# Editing a nanobody against a DUF4286 family protein

The target is a DUF4286 family protein from Chloroflexota.

Target sequence: MAKYYYFAFSDCNDLDREEEYNDWYANTHIPDMLETPGMIRATRWESADSEDKTVRKYLALYEFETDDLEDFNQKVAVVGKSTMDRGRFSDLPIFDPGNVPRIYKQIMPAKEADTDKQKEWLERM

Starting nanobody (both chains are numbered sequentially, without antibody-specific numbering): QVQLQESGGGLVQAGGSLRLSCVASGRISDNYYTVWFRQAPGKERKFVAAINVEGTGYAESVKGRFTISRDNAKNTVHLQMNSLKPEDTAVYYCHSVNYWGDNSYWGKGTQVTVSS

Folding the sequences together gives this model.
Amino acid sequence: MAKYYYFAFSDCNDLDREEEYNDWYANTHIPDMLETPGMIRATRWESADSEDKTVRKYLALYEFETDDLEDFNQKVAVVGKSTMDRGRFSDLPIFDPGNVPRIYKQIMPAKEADTDKQKEWLERM
Amino acid sequence: QVQLQESGGGLVQAGGSLRLSCVASGRISDNYYTVWFRQAPGKERKFVAAINVEGTGYAESVKGRFTISRDNAKNTVHLQMNSLKPEDTAVYYCHSVNYWGDNSYWGKGTQVTVSS
């Protein structure tokens, strides 16, 4: 069983509907994706670089695990039947072309910060 | 890169039928939805119907009247529209989007006008 991240970069195509877009993403799209067996969690992020208009403003980050990526993608398709039955699509997202790698496999366990060492640094500052 | 082209729109009397087609210029992977949206004058685009490799789905307002289907040999998705009503008047857009919602294509739209 391997752990993965999927990175989905996007913008909203209508600035007057940006709150609607973010609400749909957080309360409709992500919950629907999280129904997929093997999904662990998802979060949404806004770019901290507000002055660079060449980057996408938003990121959806999905964490999942599977023994077989092709099998996982098939499960996404099966769950997608429910998405289609409920009509839970938005016309607002602008996404990047599919030529950027978006799936990354975890190659090390999480390392936690050394908060004692951080305290030592702050005392020296 | 895939381009989508809609066809089959036109003027029809209420109660009539139209068949829309959406042709892709290249192969779309099995990891995509094909979705029809429509936009009435002065309104936002709204979901109509969708298809993927596992099945189909419909907006409540069109269930039992519209049927979405796929012709894999021609890279074409059809929307059969029966029992048309004046409230079905809109520009109909074909949209292809991957399951993650992070790569998508739009057609330019085809006009459907239903007169009473």

All structures and outcomes here are computed rather than measured, and real binding may differ.

## Step 1: S104G

Problem: What is the expected effect on binding of S104G, in the binder's CDR3?

Solution: It is expected to enhance binding. Serine only grazes the target's loop residue Phe95, and glycine does the same. Elsewhere, binder His95 now rests against target Phe95, and binder Asn98 gains a hydrogen bond to target Tyr6. Glycine's small size and flexibility may let its neighbours settle closer. The edit is kept in the parent sequence, on which the next step builds.

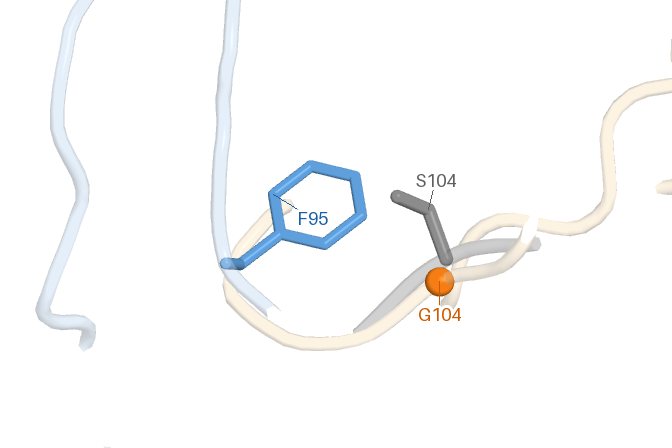
S104G beside the target's Phe95, with the old side chain in gray, the new one in orange and target residues in blue. The close-ups each come from a single predicted structure, whose polar contacts are dashed; the description keeps to bonds found in a majority of the models.

## Step 2: G104H

Problem: What is the verdict on G104H, at the same position?

Solution: It is predicted to be strongly detrimental. Histidine packs against the target's Pro93 and Phe95, more contact than glycine makes. However, despite some gains elsewhere, binder Asn52 and Thr56 lose their hydrogen bonds to target Ala77 and Lys81, and binder Phe37 leaves target Phe89. The ring may wedge the binder out of position, so Gly104 stays.

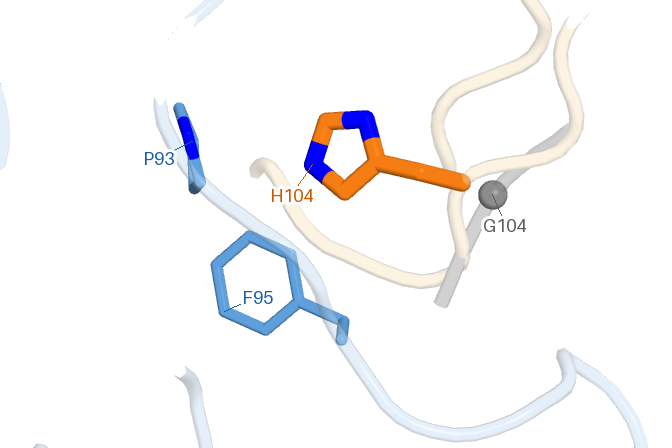
G104H with the target's Pro93 and Phe95.

## Step 3: D102Q

Problem: Will the target be bound less tightly after D102Q, in CDR3?

Solution: Yes, much less tightly, according to the prediction. Aspartate hydrogen bonds to the target's Tyr6 and lies against strand residues Tyr6 and Ala8. Glutamine keeps all of this and reaches target Phe95, but the hydrogen bonds from binder Asn52 and Thr56 disappear. Extra length and lost charge could both contribute. The parent sequence is unchanged.

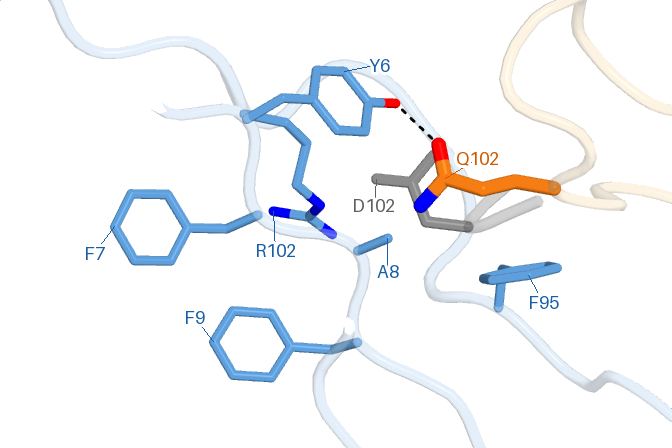
D102Q among target residues including Tyr6, Ala8, Phe95 and Arg102.

## Step 4: E54L

Problem: How is E54L, in CDR2, expected to affect binding?

Solution: It is expected to diminish binding greatly. Glutamate lies against Ala77 and Val78 on a target helix, and leucine touches the same pair. A hydrophobic side chain looks suitable there, yet it adds no partner, and binder Asn52 loses its hydrogen bond to the backbone of target Ala77. Leucine may disturb how CDR2 sits. Glu54 is retained.

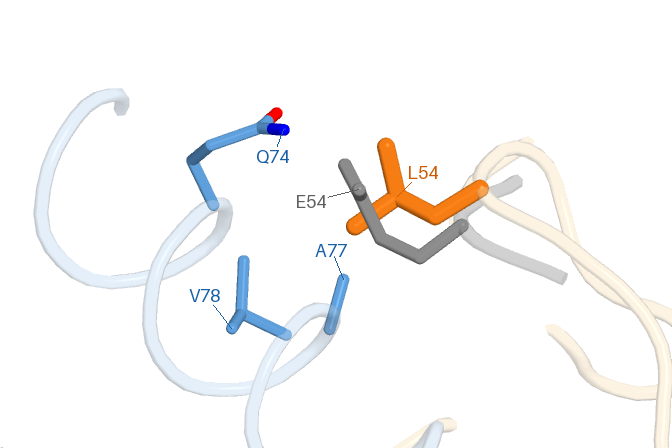
E54L next to the target's Gln74, Ala77 and Val78.

## Step 5: D102E

Problem: What verdict does D102E receive?

Solution: It is detrimental in the model. Glutamate keeps the charge and the hydrogen bond to target Tyr6, adds one to His29, and trades Ala8 for Phe95. The binder's CDR1 gains contacts, but its Asn52 loses the bond to target Ala77, and its Glu54 leaves Ala77 and Val78. Both longer side chains fare worse than aspartate, suggesting that reach matters. The edit is dropped.

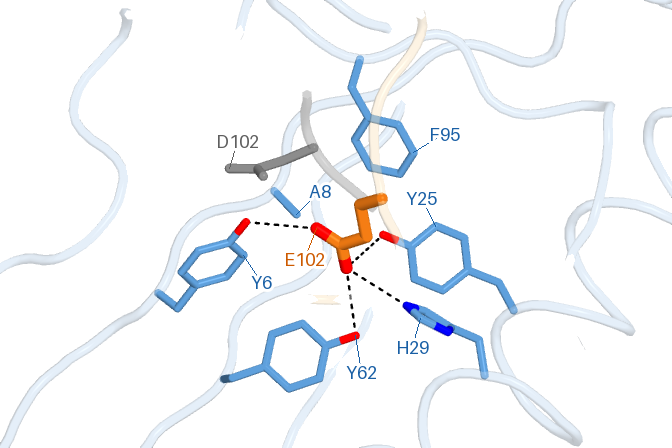
D102E, with the old binder laid onto the new pose, near the target's Tyr6, Ala8, His29 and Phe95.

## Step 6: V53D

Problem: Does V53D, in CDR2, loosen the hold on the target?

Solution: Yes, a looser hold is predicted. Valine only brushes the target's Ala77, and aspartate has no consistent contact with the target. So small a change in contacts explains little, though valine may help shape the loop that presents binder Asn52 and Glu54. The parent sequence keeps Val53.

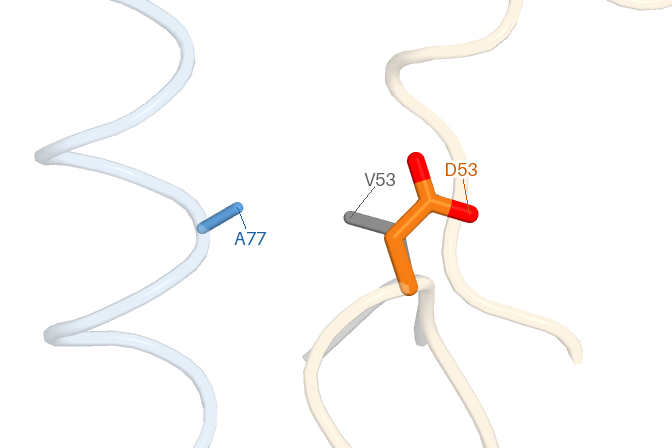
V53D near the target's Ala77.

## Step 7: V53Y

Problem: What should V53Y do to binding?

Solution: It is expected to diminish binding sharply. Tyrosine gives up valine's light touch on target Ala77 and finds no lasting partner. Binder Trp100 and Asp102 pick up contacts, but Asn52 loses its hydrogen bond, and binder His95 and Val97 leave target Phe95. With both a charged and an aromatic replacement faring worse, valine probably has a structural role, and it stays.

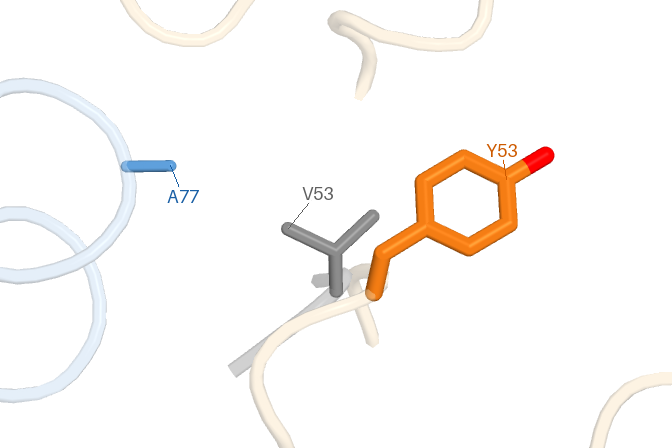
V53Y near the target's Ala77.

## Step 8: G55R

Problem: What is the verdict on G55R, also in CDR2?

Solution: The model finds it highly detrimental. Glycine sits just within reach of the target's helix residues Lys81 and Met84. With arginine, no reliable binding arrangement emerges, so any explanation is tentative. A long, positive side chain could crowd the helix and repel Lys81, or the loop may need glycine's backbone freedom. The edit is discarded.

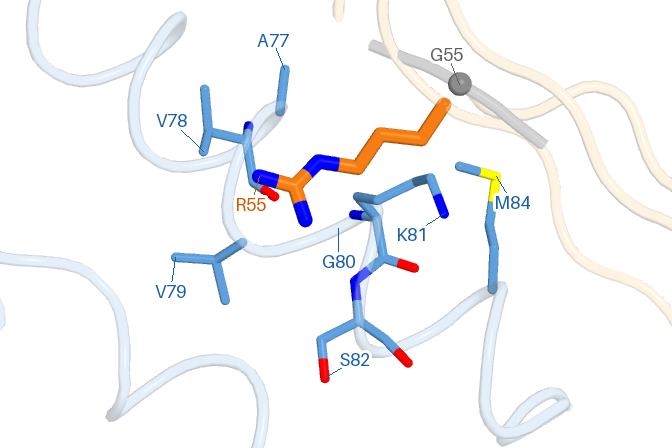
G55R, with the variant laid onto the earlier design's pose, beside target residues including Ala77, Lys81 and Met84.

## Step 9: D102Y

Problem: Will the target be held less tightly after D102Y?

Solution: Yes, the prediction is for weaker binding. Tyrosine abandons the target's Tyr6 and Ala8, lying instead against its Phe95, Asp96 and Arg102 and hydrogen bonding to its Pro97 backbone. Binder Glu54 gains a bond to target Gln74, but binder Phe37 leaves target Phe89, and His95 and Val97 leave target Phe95. The site seems to suit a short acid, so Asp102 remains.

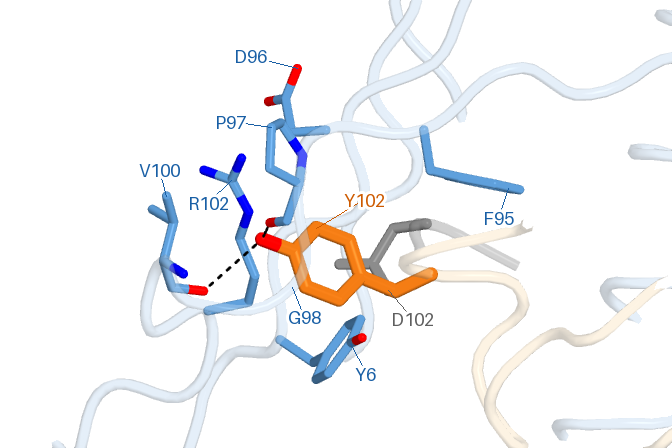
D102Y with target residues including Tyr6, Phe95, Asp96, Pro97 and Arg102.

## Step 10: Y99L

Problem: What effect on binding is expected from Y99L, in CDR3?

Solution: Binding is expected to be much diminished. Tyrosine covers the target's helix residues Val76 and Ala77. Leucine touches both as well, and binder Asp102 even gains contact with target Phe95, so the contacts do not explain the drop. A broad, flat ring may cover this patch better than a branched chain. Tyr99 is kept.

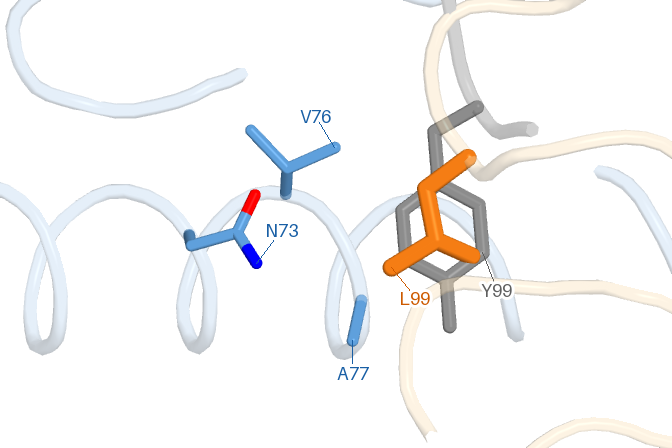
Y99L against the target's Asn73, Val76 and Ala77.

## Step 11: Y99K

Problem: And the verdict on Y99K?

Solution: It is computed to be severely detrimental, and the model cannot place the binder with confidence. Lysine offers a flexible, charged chain where tyrosine meets the target's nonpolar Val76 and Ala77. Since uncharged leucine also fares badly, the missing ring is the likelier shared cause. The parent sequence stands.

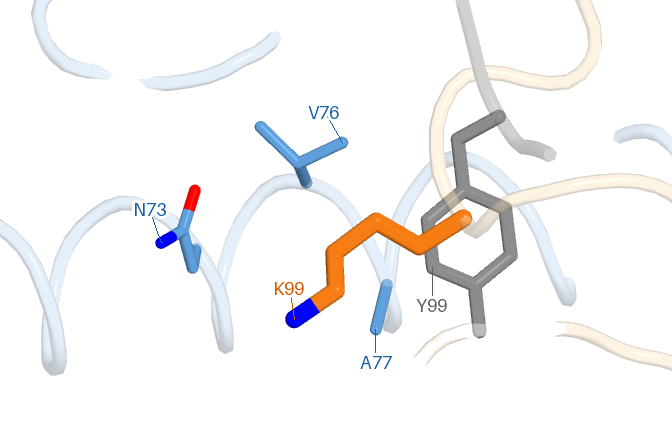
Y99K by the target's Asn73, Val76 and Ala77.

## Step 12: Y33V

Problem: Is the target bound less tightly after Y33V, in CDR1?

Solution: Yes, less tightly in the model. Tyrosine spans the target's Gly80 and Met84 on the helix and Phe89 in a loop. Valine still meets Met84 and Phe89 but falls short of Gly80. A new hydrogen bond from binder Asn103 to the target's Gly98 backbone apparently does not make up for the lost coverage. The edit is not adopted.

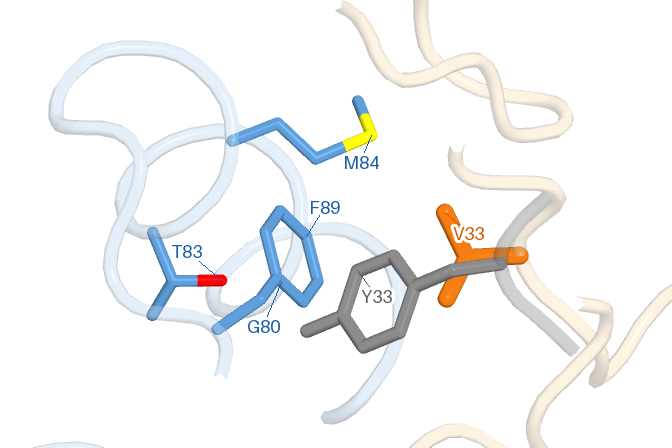
Y33V with the target's Gly80, Thr83, Met84 and Phe89.

## Step 13: A50V

Problem: What is the expected effect of A50V, in CDR2?

Solution: It is expected to diminish binding greatly. Alanine's methyl group nestles against the target's Met84 and Phe89, whereas the valine variant yields no dependable pose. Valine matches the hydrophobic chemistry, so the likely problem is space, with too little room for its branches. Ala50 stays.

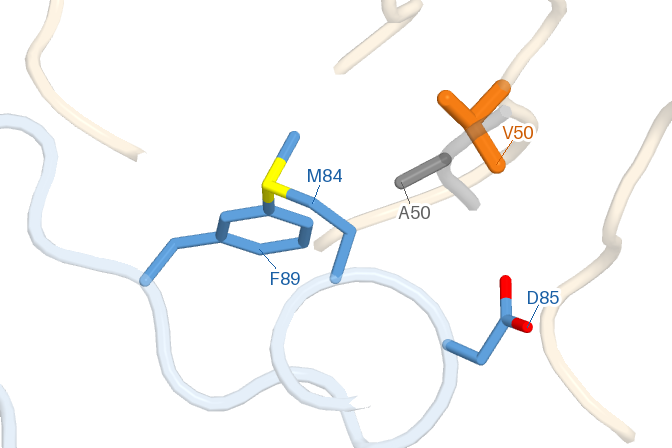
A50V beside the target's Met84, Asp85 and Phe89.

## Step 14: Y33S

Problem: What is the verdict on Y33S?

Solution: It is predicted to be detrimental. Serine only skims target Met84 and gives up Gly80 and Phe89. A few contacts form elsewhere, but binder His95 and Val97 leave target Phe95. Together with valine, this suggests that the position needs a large side chain to span helix and loop. The parent sequence retains Tyr33.

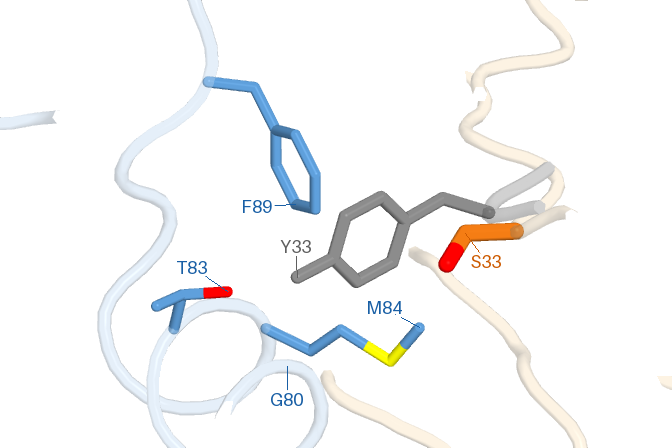
Y33S with the target's Gly80, Thr83, Met84 and Phe89.

## Step 15: N52H

Problem: Will N52H, in CDR2, weaken the grip on the target?

Solution: Yes, the computed grip is far weaker. Asparagine hydrogen bonds to the backbone of target Ala77 and rests on Met84. With histidine, the model settles on no trustworthy complex. Histidine can also form hydrogen bonds, but its bulkier ring may not fit the geometry that the small amide satisfies. Asn52 is preserved.

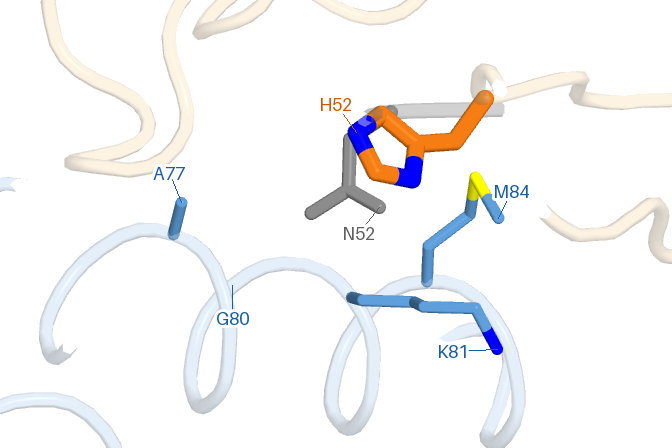
N52H near the target's Ala77, Gly80, Lys81 and Met84.

## Step 16: N103D

Problem: How is binding expected to respond to N103D, in CDR3?

Solution: It is expected to be enhanced. Asparagine lightly touches the target's Phe95 and Arg102, and aspartate does likewise while also brushing Asp96. No firm new contact accounts for the gain. The negative charge may be drawn to target Arg102, although the acidic Asp96 is near too. N103D joins S104G in the parent sequence.

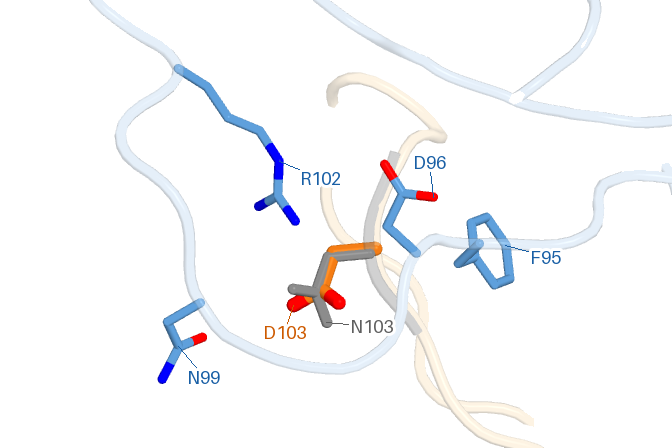
N103D with the target's Phe95, Asp96, Asn99 and Arg102.

## Step 17: N98Y

Problem: What verdict does N98Y, in CDR3, receive?

Solution: It is strongly detrimental in the prediction. Asparagine hydrogen bonds to the target's Tyr6, while tyrosine merely packs against it. Binder Tyr33 also loses target Thr83, and binder His95 loses target Phe95. The larger ring may push these neighbours away from their partners. The edit is set aside.

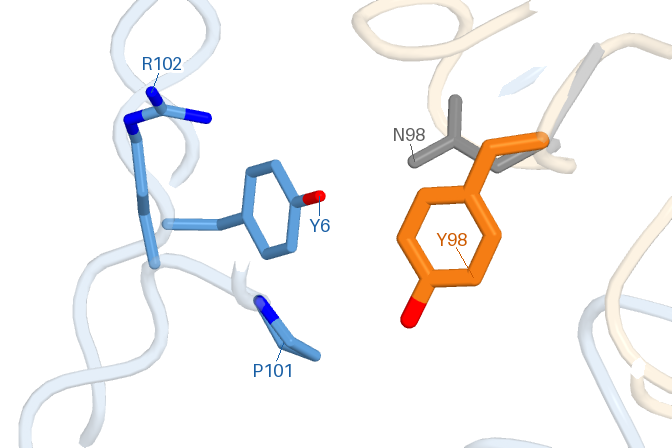
N98Y with the target's Tyr6, Pro101 and Arg102.

## Step 18: G101M

Problem: Will the target be bound less tightly after G101M, in CDR3?

Solution: No, it is predicted to be bound more tightly. Glycine makes only glancing contact with the target's His29, Pro93 and Phe95. Methionine reaches in to pack against Trp24, His29 and Phe89, probably filling empty space among these rings with a flexible, nonpolar chain. This appears to outweigh the loss of binder Asn98's hydrogen bond to target Tyr6. The edit is kept.

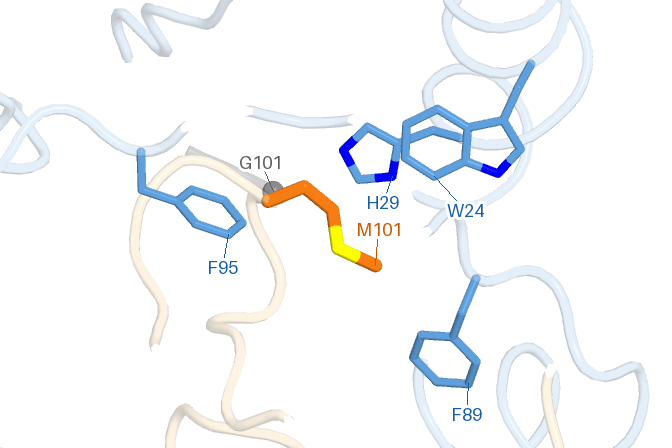
G101M among the target's Trp24, His29, Phe89 and Phe95.

## The resulting design

The best design carries G101M/N103D/S104G, all in CDR3. It is predicted to bind far better than the starting nanobody, and its interface is modelled with confidence.

Final sequence: QVQLQESGGGLVQAGGSLRLSCVASGRISDNYYTVWFRQAPGKERKFVAAINVEGTGYAESVKGRFTISRDNAKNTVHLQMNSLKPEDTAVYYCHSVNYWMDDGYWGKGTQVTVSS

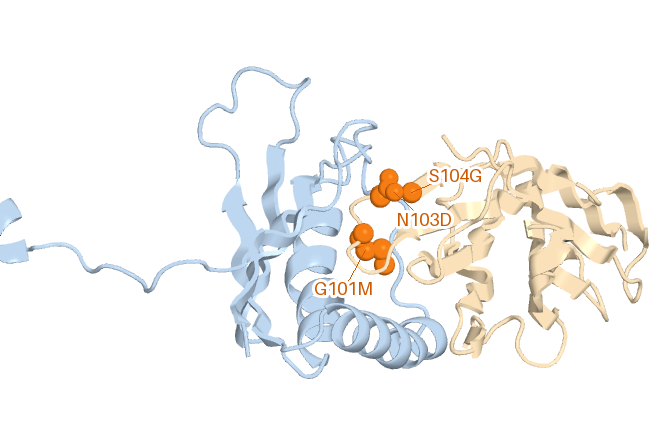
The whole final complex, with the target in pale blue, the binder in pale orange and the side chains that differ from the start as orange spheres.

## What this target wants from a binder

In CDR3, the predictions favor an aromatic ring at position 99 over target Val76 and Ala77, methionine at 101 against Trp24, His29 and Phe89, and a short acid at 102 bonded to Tyr6. They also prefer asparagine to tyrosine at 98, aspartate at 103 and glycine at 104. Binder Trp100, never edited, sits among the target's Tyr6, Met33, Met39, Tyr62, Phe64 and Phe72 and looks like the central anchor.

Along the target helix bearing Ala77 and Met84, the predictions favor the binder's large Tyr33, small Ala50 and hydrogen-bonding Asn52, with Val53, Glu54 and Gly55 left alone. The framework also contributes, though it is untested: binder Phe37 and Phe47 meet target Phe89, while Glu44 and Arg45 form salt bridges with target Arg17 and Asp91.

The predictions disfavor shrinking binder Tyr33 or Tyr99 and adding bulk at 50, 52, 53, 55, 98, 102 or 104. Added bulk is favored only at 101, where the target seems to have room, and new local contacts often come with losses elsewhere in the interface.